Interviewer: The starting design is a 94-residue minibinder against the ferric uptake regulation protein of Staphylococcus epidermidis.

The target sequence is: MNTNDAIKVLKENGLKYTDKRKDMLDIFVKEDKYLNAKHIQQQMDKDYPGISFDTVYRNLHLFKDLGIIESTELDGEMKFRIACTNHHHHHFICENCGETKVIDFCPIEKIKSQLPNVNIHTHKLEVYGICEECQRKAN

The starting binder is: RPRNYFEDIDALIWELIERLNDNEDSGDNSAATLRESIRRVEEILRALINRPVPPELRRRKREFVREYRELLMMVLRYLRRELRRQERAERRRQ

Computed backbone of the complex, before any changes:
Amino acid sequence: MNTNDAIKVLKENGLKYTDKRKDMLDIFVKEDKYLNAKHIQQQMDKDYPGISFDTVYRNLHLFKDLGIIESTELDGEMKFRIACTNHHHHHFICENCGETKVIDFCPIEKIKSQLPNVNIHTHKLEVYGICEECQRKAN
Amino acid sequence: RPRNYFEDIDALIWELIERLNDNEDSGDNSAATLRESIRRVEEILRALINRPVPPELRRRKREFVREYRELLMMVLRYLRRELRRQERAERRRQ
Repeated sequence: MNTNDAIKVLKENGLKYTDKRKDMLDIFVKEDKYLNAKHIQQQMDKDYPGISFDTVYRNLHLFKDLGIIESTELDGEMKFRIACTNHHHHHFICENCGETKVIDFCPIEKIKSQLPNVNIHTHKLEVYGICEECQRKAN
Repeated sequence: RPRNYFEDIDALIWELIERLNDNEDSGDNSAATLRESIRRVEEILRALINRPVPPELRRRKREFVREYRELLMMVLRYLRRELRRQERAERRRQ
């Protein structure tokens, strides 16, 4: 999802377009990885000095509720990224830098074969580790 | 997401968030505005927690409450901190 698509979703749901919201969304679109709210707040502080964590977080909540961003929990902390246009995919997440890689394969059908007579309604799959770049830097 | 049963509370939360953002963007951080916002958050929290639901919706109510209670509590703590800051600033001007 690009920034213009995200702005369209805001407007379609009766929410205001603001420069703050555009600049928050731009961070997600440009970095295209899982980021915590503190990272967003720090980036926003450059152009909006004194912006509070709470202001950032409640706007992220709106974006999540609208499907503009998606979230996962890593080490007890919520992290967010721009929502993909592909509806059924999973991610590798670098534990060091937050870089994401799309996993186009979903193993749910294989899992279903091992759970006969179970009605599976939903699933989540994230793969965590250290990306190539972070491994290279550690050496 | 819960079906339409919680749509009214969800709308109130969105309206609250928009109002908070508008107040910040316009620079309206008066103690009166902050107190009204706090009262509104407390009302929404009570409605969220105390909303009666049919037995078949109890699990969905728990999930909906879990999602929004932490957000609203965080907003409430923030507003109370801002109110204390604004009240201190008003006393110093006297």

How does it sit on the target?

Designer: All the structures and binding effects here are computed, not measured. The binder makes contact through helices 1 and 3. On helix 1, Trp14 lies against the target's Leu62, Asp65 and Leu66, while Ile17 and Leu20 rest on target Arg58. The binder's Glu18, Asp22, Glu24 and Asp25 form salt bridges with the target's Arg21, Lys16, Arg58 and Lys20, respectively. On helix 3, Tyr68, Leu71, Met74 and Tyr78 cover a target surface running from Asp65 back to Ser52.

Interviewer: The first trial is M74D. Tighter or looser binding?

Designer: Looser, by prediction. Met74 on binder helix 3 lies against the target's Phe53, Asp54 and Tyr57, and with aspartate there the binder cannot be placed reliably. A short acid plausibly loses the packing against those rings and repels target Asp54. The start remains the running best.

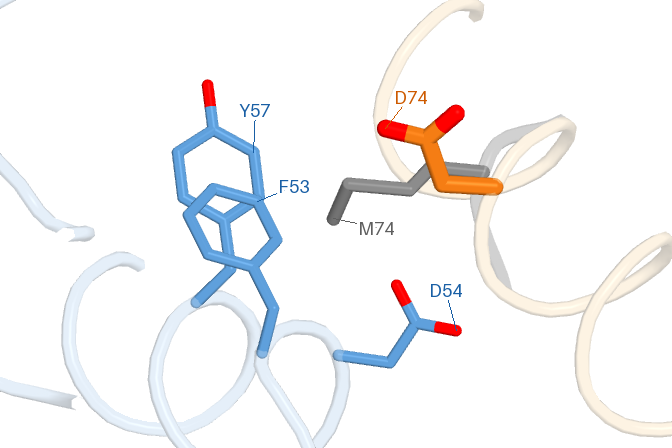
M74D beside target Phe53, Asp54 and Tyr57, with the old side chain gray, the new one orange and target residues blue. Here and below, any dashes link polar atoms that lie close in one sampled model; the description keeps to bonds found in a majority of the models.

Interviewer: Would R1Y, E18M, E24L and M74L together compromise the binder's hold?

Designer: Yes, the predicted hold weakens. No dependable pose emerges, so only the old contacts offer clues. Removing binder Glu18 and Glu24 gives up salt bridges to target Arg21 and Arg58, a possible cost, though no mutation is isolated.

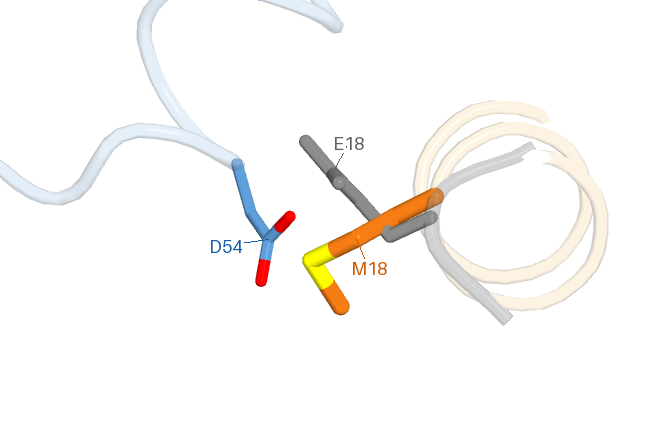
E18M with target Asp54, the old binder overlaid on the new pose.

Interviewer: Rate D10Y, E18K, L20W and E24W as positive, negative or null for affinity.

Designer: Negative, the prediction says. The binder's placement becomes uncertain. Its Lys18 would put a positive charge near target Arg21, and the tryptophans might crowd target Arg58, but either explanation is an inference.

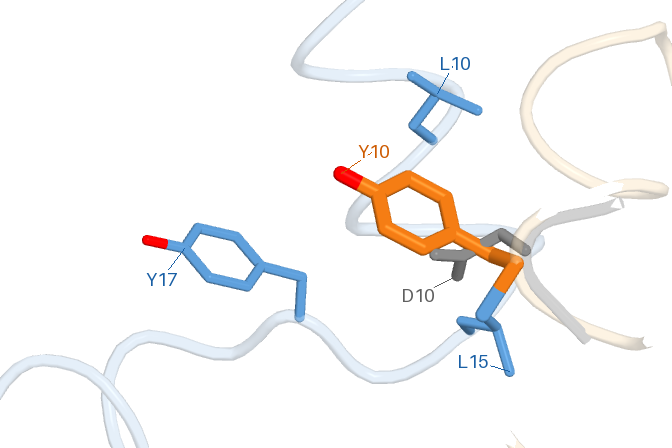
D10Y with target Leu10, Leu15 and Tyr17, the old binder overlaid on the new pose.

Interviewer: Tighter or looser after E18T, E67K, Y68H and L71Y?

Designer: Looser, as modelled. There is no trustworthy pose to inspect. The binder gives up the acid facing target Arg21 while altering the helix 3 surface over target His61, and those effects cannot be separated.

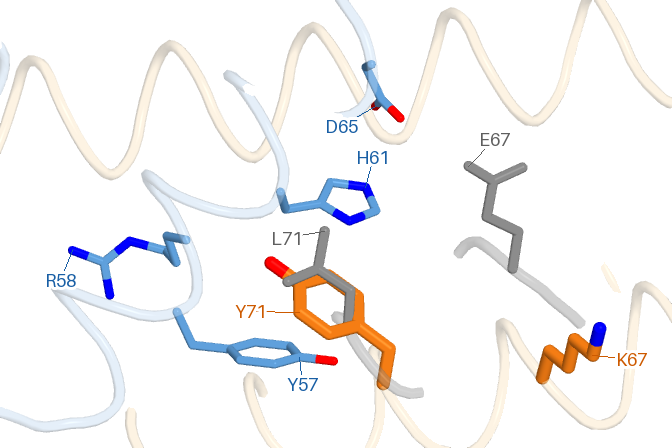
L71Y and E67K with target Tyr57, Arg58, His61 and Asp65.

Interviewer: Would Y68K compromise the hold?

Designer: Unlikely; it is predicted to tighten greatly. On binder helix 3, Tyr68 leans on target His61 and hydrogen-bonds to target Asp65. Lysine still leans on that histidine, adds a hydrogen bond to it and forms a salt bridge with the aspartate. A flexible chain with a positive tip seems well matched to this pair. Binder Glu18 also gains a hydrogen bond to the backbone of target Lys16. This becomes the running best.

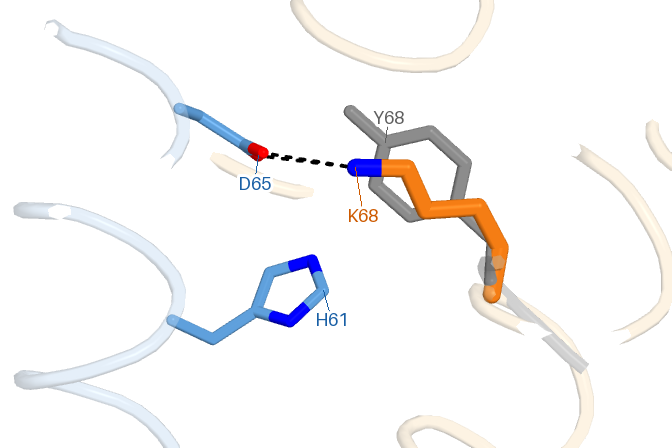
Y68K with target His61 and Asp65.

Interviewer: How would you rate V75H for affinity?

Designer: Null, going by the prediction. Val75 on binder helix 3 only grazes target Asp54. Histidine packs against target Asp54 and Arg58, hydrogen-bonding to the former's backbone and to the latter. Elsewhere, binder Glu24 gains a salt bridge with target Lys20, and binder Glu18 loses its backbone hydrogen bond. The added contacts bring no clear benefit, so valine stays.

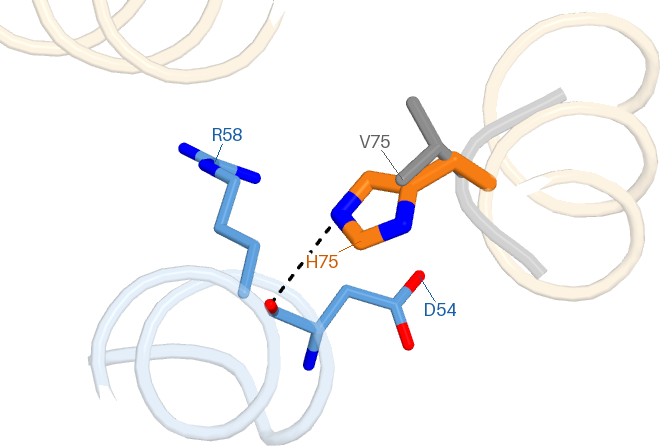
V75H with target Asp54 and Arg58.

Interviewer: Tighter or looser after K68M?

Designer: Much looser, by prediction. The binder no longer has a reliable pose. Methionine is long and flexible like lysine but cannot form the salt bridge with target Asp65, which suggests that the charged tip matters more than reach alone.

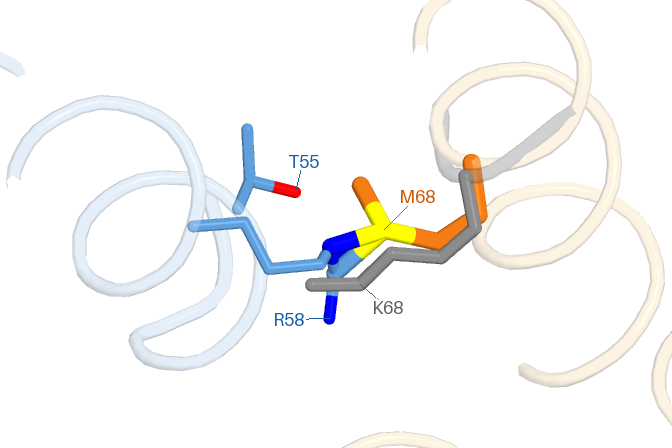
K68M with target Thr55 and Arg58, the old binder overlaid on the new pose.

Interviewer: Would W14H, E18M, K68Q and L71H compromise the hold?

Designer: Yes, severely, as modelled. The new contacts are too uncertain to read. The binder loses its charged partners for target Arg21 and Asp65, and its hydrophobic Trp14 and Leu71 both become more polar. Any of these could contribute.

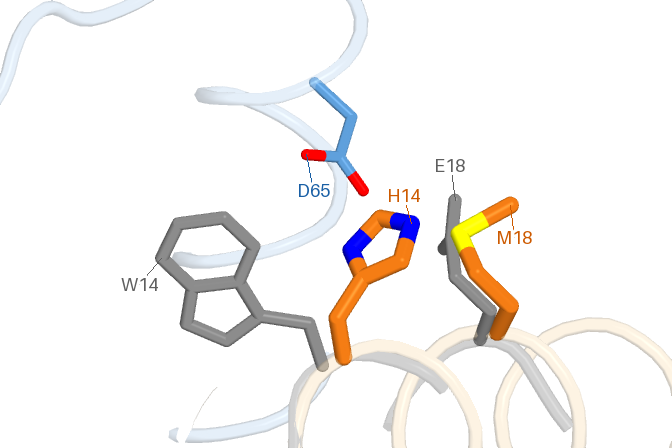
W14H and E18M with target Asp65, the old binder overlaid on the new pose.

Interviewer: Rate E18Q, N21K, K68S and L71S for affinity.

Designer: Strongly negative in the prediction. No convincing arrangement appears. Binder Lys21 would sit near the like-charged target Arg58, and the serines are probably too short to replace the helix 3 contacts around target His61.

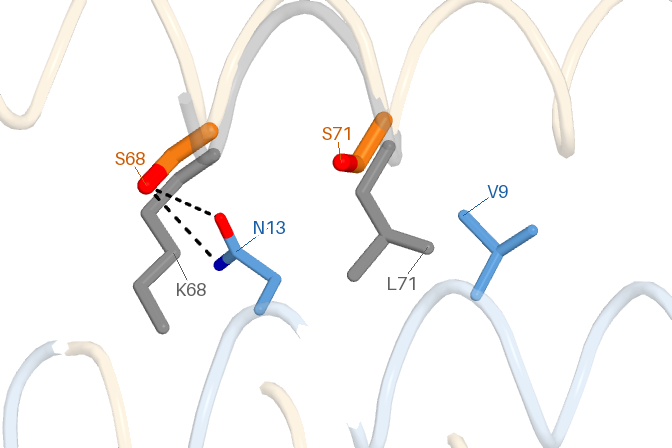
L71S and K68S with target Val9 and Asn13, the old binder overlaid on the new pose.

Interviewer: Tighter or looser after K68H alone?

Designer: Far looser, as computed. Histidine still rests against target His61, but the hydrogen bond to it and the salt bridge with target Asp65 disappear. Tyrosine, methionine and the mostly neutral histidine all trail lysine, pointing to a preference for positive charge at binder position 68.

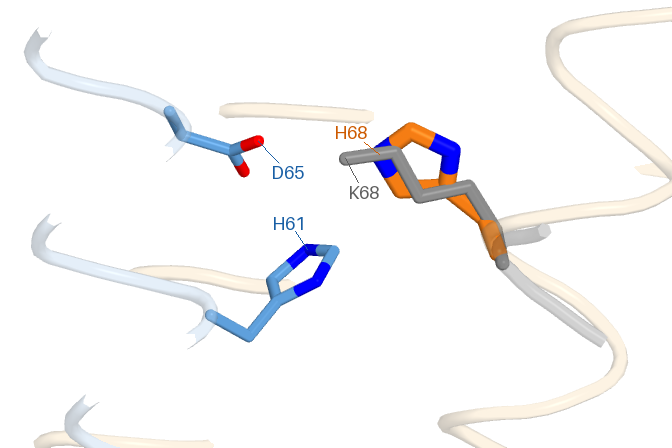
K68H with target His61 and Asp65.

Interviewer: Would I17Q compromise the hold?

Designer: Yes, a large loss is predicted. Ile17 on binder helix 1 nestles against target Arg58 and Leu62. Glutamine gains hydrogen bonds with the arginine but loses the leucine contact, and binder Trp14 loses its hydrogen bond to target Asp65. New polar bonds apparently do not repay the lost hydrophobic packing.

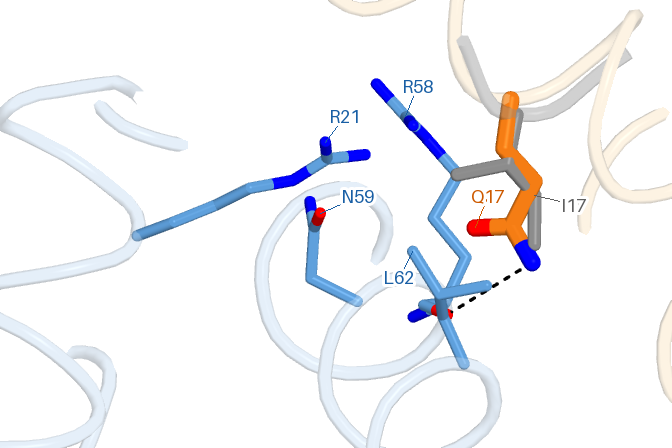
I17Q with target Arg21, Arg58, Asn59 and Leu62.

Interviewer: Positive, negative or null for D10H, E18Q, L20E and K68H?

Designer: Strongly negative for predicted affinity. The pose is unresolved, so contacts cannot explain it. K68H is costly by itself and may be enough, leaving the other mutations' effects unknown. The running best still carries only Y68K.

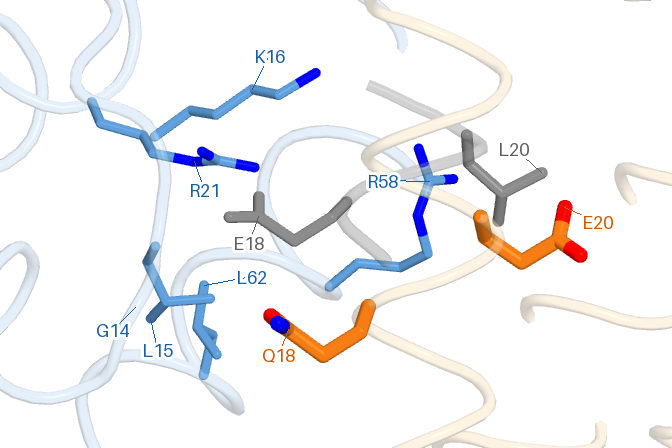
E18Q and L20E with target Gly14, Leu15, Lys16, Arg21, Arg58 and Leu62.

Interviewer: Tighter or looser after E18D, N21D, R51L and L71F?

Designer: Tighter, by prediction. Binder Asn21 hydrogen-bonds to target Arg58 and Asn59; aspartate keeps the Asn59 bond and forms salt bridges with target Arg21 and Arg58. Binder Asp18 retains the bridge to target Arg21 and adds packing against target Lys16. Binder Phe71 covers the target's Tyr57, Arg58 and His61, as leucine does, while the binder's loop position 51 makes no lasting contact either way. An acid between arginines is an attractive explanation, but it is not isolated. All four mutations enter the running best.

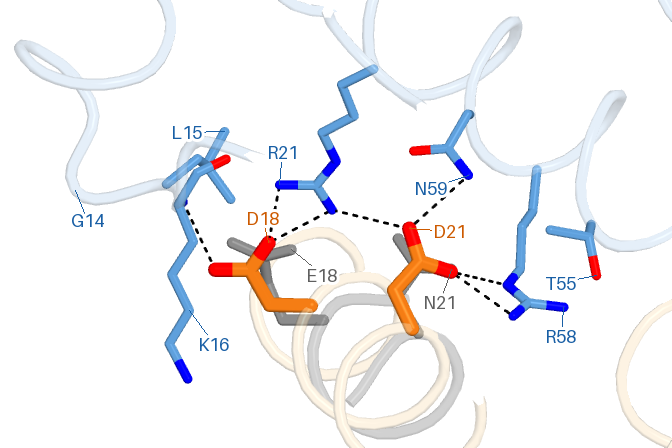
E18D and N21D with target Gly14, Leu15, Lys16, Arg21, Thr55, Arg58 and Asn59.

Interviewer: Would D18F, D21W, D25Y and Y78N compromise the hold?

Designer: Yes, the expected hold is far weaker. The binder has no credible placement. Aromatic rings replace the acids paired with target Lys20, Arg21 and Arg58, probably spoiling the charge match, and the ring resting on target Asp54 goes too.

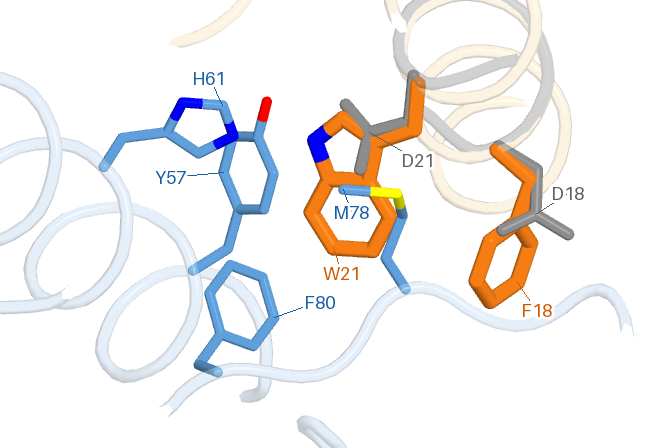
D21W and D18F with target Tyr57, His61, Met78 and Phe80, the old binder overlaid on the new pose.

Interviewer: Rate W14Y, I49E, F71I and Y78F for affinity.

Designer: Negative, as modelled. Tyrosine at binder position 14 keeps much of tryptophan's packing but loses target Leu15 and the hydrogen bond to target Asp65. The binder's Ile71 and Phe78 keep the same partners, and its Glu49, on helix 2, has none. Binder Lys68 also loses its hydrogen bond to target His61. The smaller ring at 14 may matter, but the blame cannot be assigned.

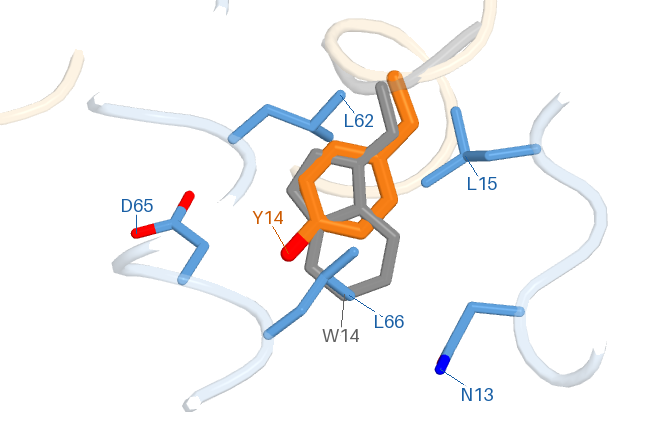
W14Y with target Asn13, Leu15, Leu62, Asp65 and Leu66.

Interviewer: Tighter or looser after W14D, D18E, K68Y and F71L?

Designer: Much looser, the prediction says. Binder Asp14 keeps only target Leu62 from tryptophan's packing and brings a negative charge near target Asp65. Binder Tyr68 offers that same aspartate a hydrogen bond in place of a salt bridge. The binder's Glu18 and Leu71 largely preserve their contacts, so the trouble probably centres on target Asp65.

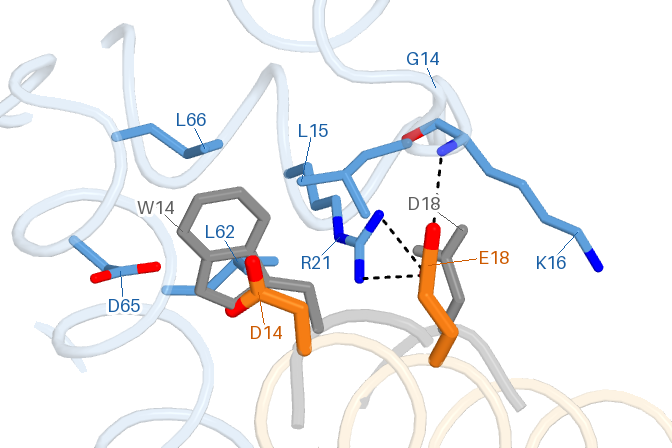
W14D and D18E with target Gly14, Leu15, Lys16, Arg21, Leu62, Asp65 and Leu66.

Interviewer: Would N4D, D10R, P52S and V75T compromise the hold?

Designer: Unlikely; it is expected to tighten slightly. Asp10 on binder helix 1 sits near the like-charged target Asp65. Arginine makes no stable contact there, but may help by removing the repulsion. Binder Thr75 only brushes target Asp54, and the binder's loop positions 4 and 52 stay off the interface. The contacts do not settle the cause. All four join the running best.

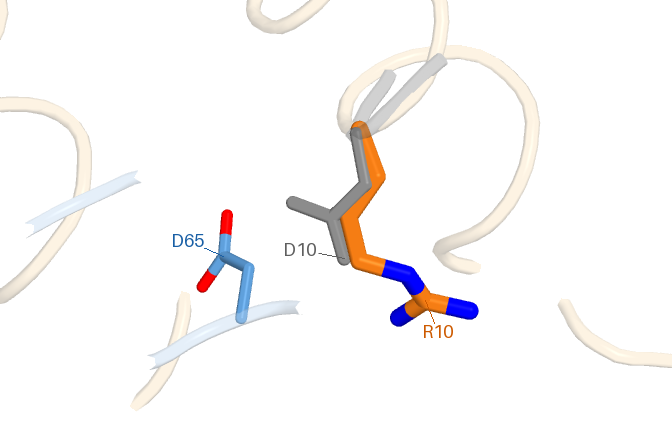
D10R with target Asp65.

Interviewer: Positive, negative or null for D18E alone?

Designer: Null for predicted affinity. Either acid at binder position 18 bridges to target Arg21, with packing shifting from target Lys16 to Leu15. Length seems unimportant here, hinting that E18D is not the source of the earlier gain. Aspartate stays.

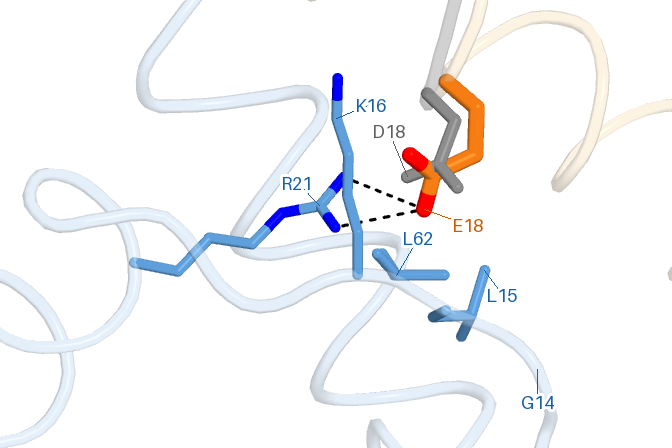
D18E with target Gly14, Leu15, Lys16, Arg21 and Leu62.

Interviewer: Which design is best overall?

Designer: The one carrying N4D, D10R, E18D, N21D, R51L, P52S, Y68K, L71F and V75T. It is predicted to bind far better than the start, with a confidently modelled interface.

Its sequence is: RPRDYFEDIRALIWELIDRLDDNEDSGDNSAATLRESIRRVEEILRALINLSVPPELRRRKREFVREKREFLMMTLRYLRRELRRQERAERRRQ

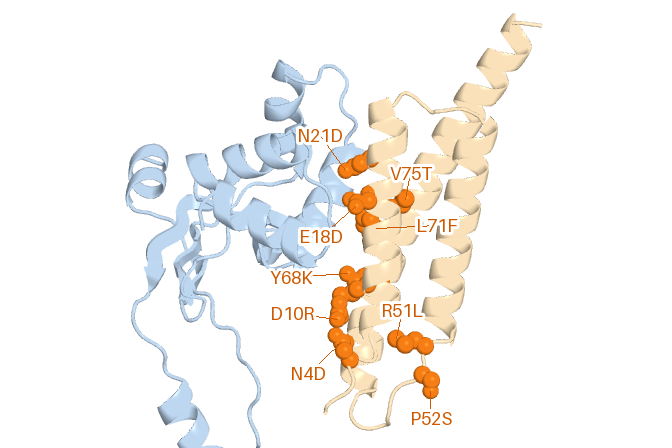
The whole final complex, with the target pale blue, the binder pale orange and side chains that differ from the start as orange spheres.

Interviewer: What does this target want from a binder?

Designer: The predictions favor lysine at binder position 68, engaging the target's His61 and Asp65, and hydrophobic isoleucine at 17, against the target's Arg58 and Leu62. Single mutations support both.

With less direct evidence, they favor an acidic stretch on binder helix 1: either acid at 18, aspartate at 21, and acids at 22, 24 and 25, facing the target's Lys16, Lys20, Arg21 and Arg58. They also favor tryptophan at binder position 14, spanning the target's Leu15, Leu62 and Leu66 while bonding to its Asp65. On helix 3, the favored design lays Phe71 and Met74 over target Tyr57, with Tyr78 against target Asp54.

They argue against an uncharged residue at binder position 68, glutamine at 17 and aspartate at 74. Combined mutations also warn against putting an acid near target Asp65 or trading the helix 1 acids for bulky hydrophobic groups. Extra hydrogen bonds alone are no guarantee: the predictions favor matching the target's charges while keeping the hydrophobic packing intact.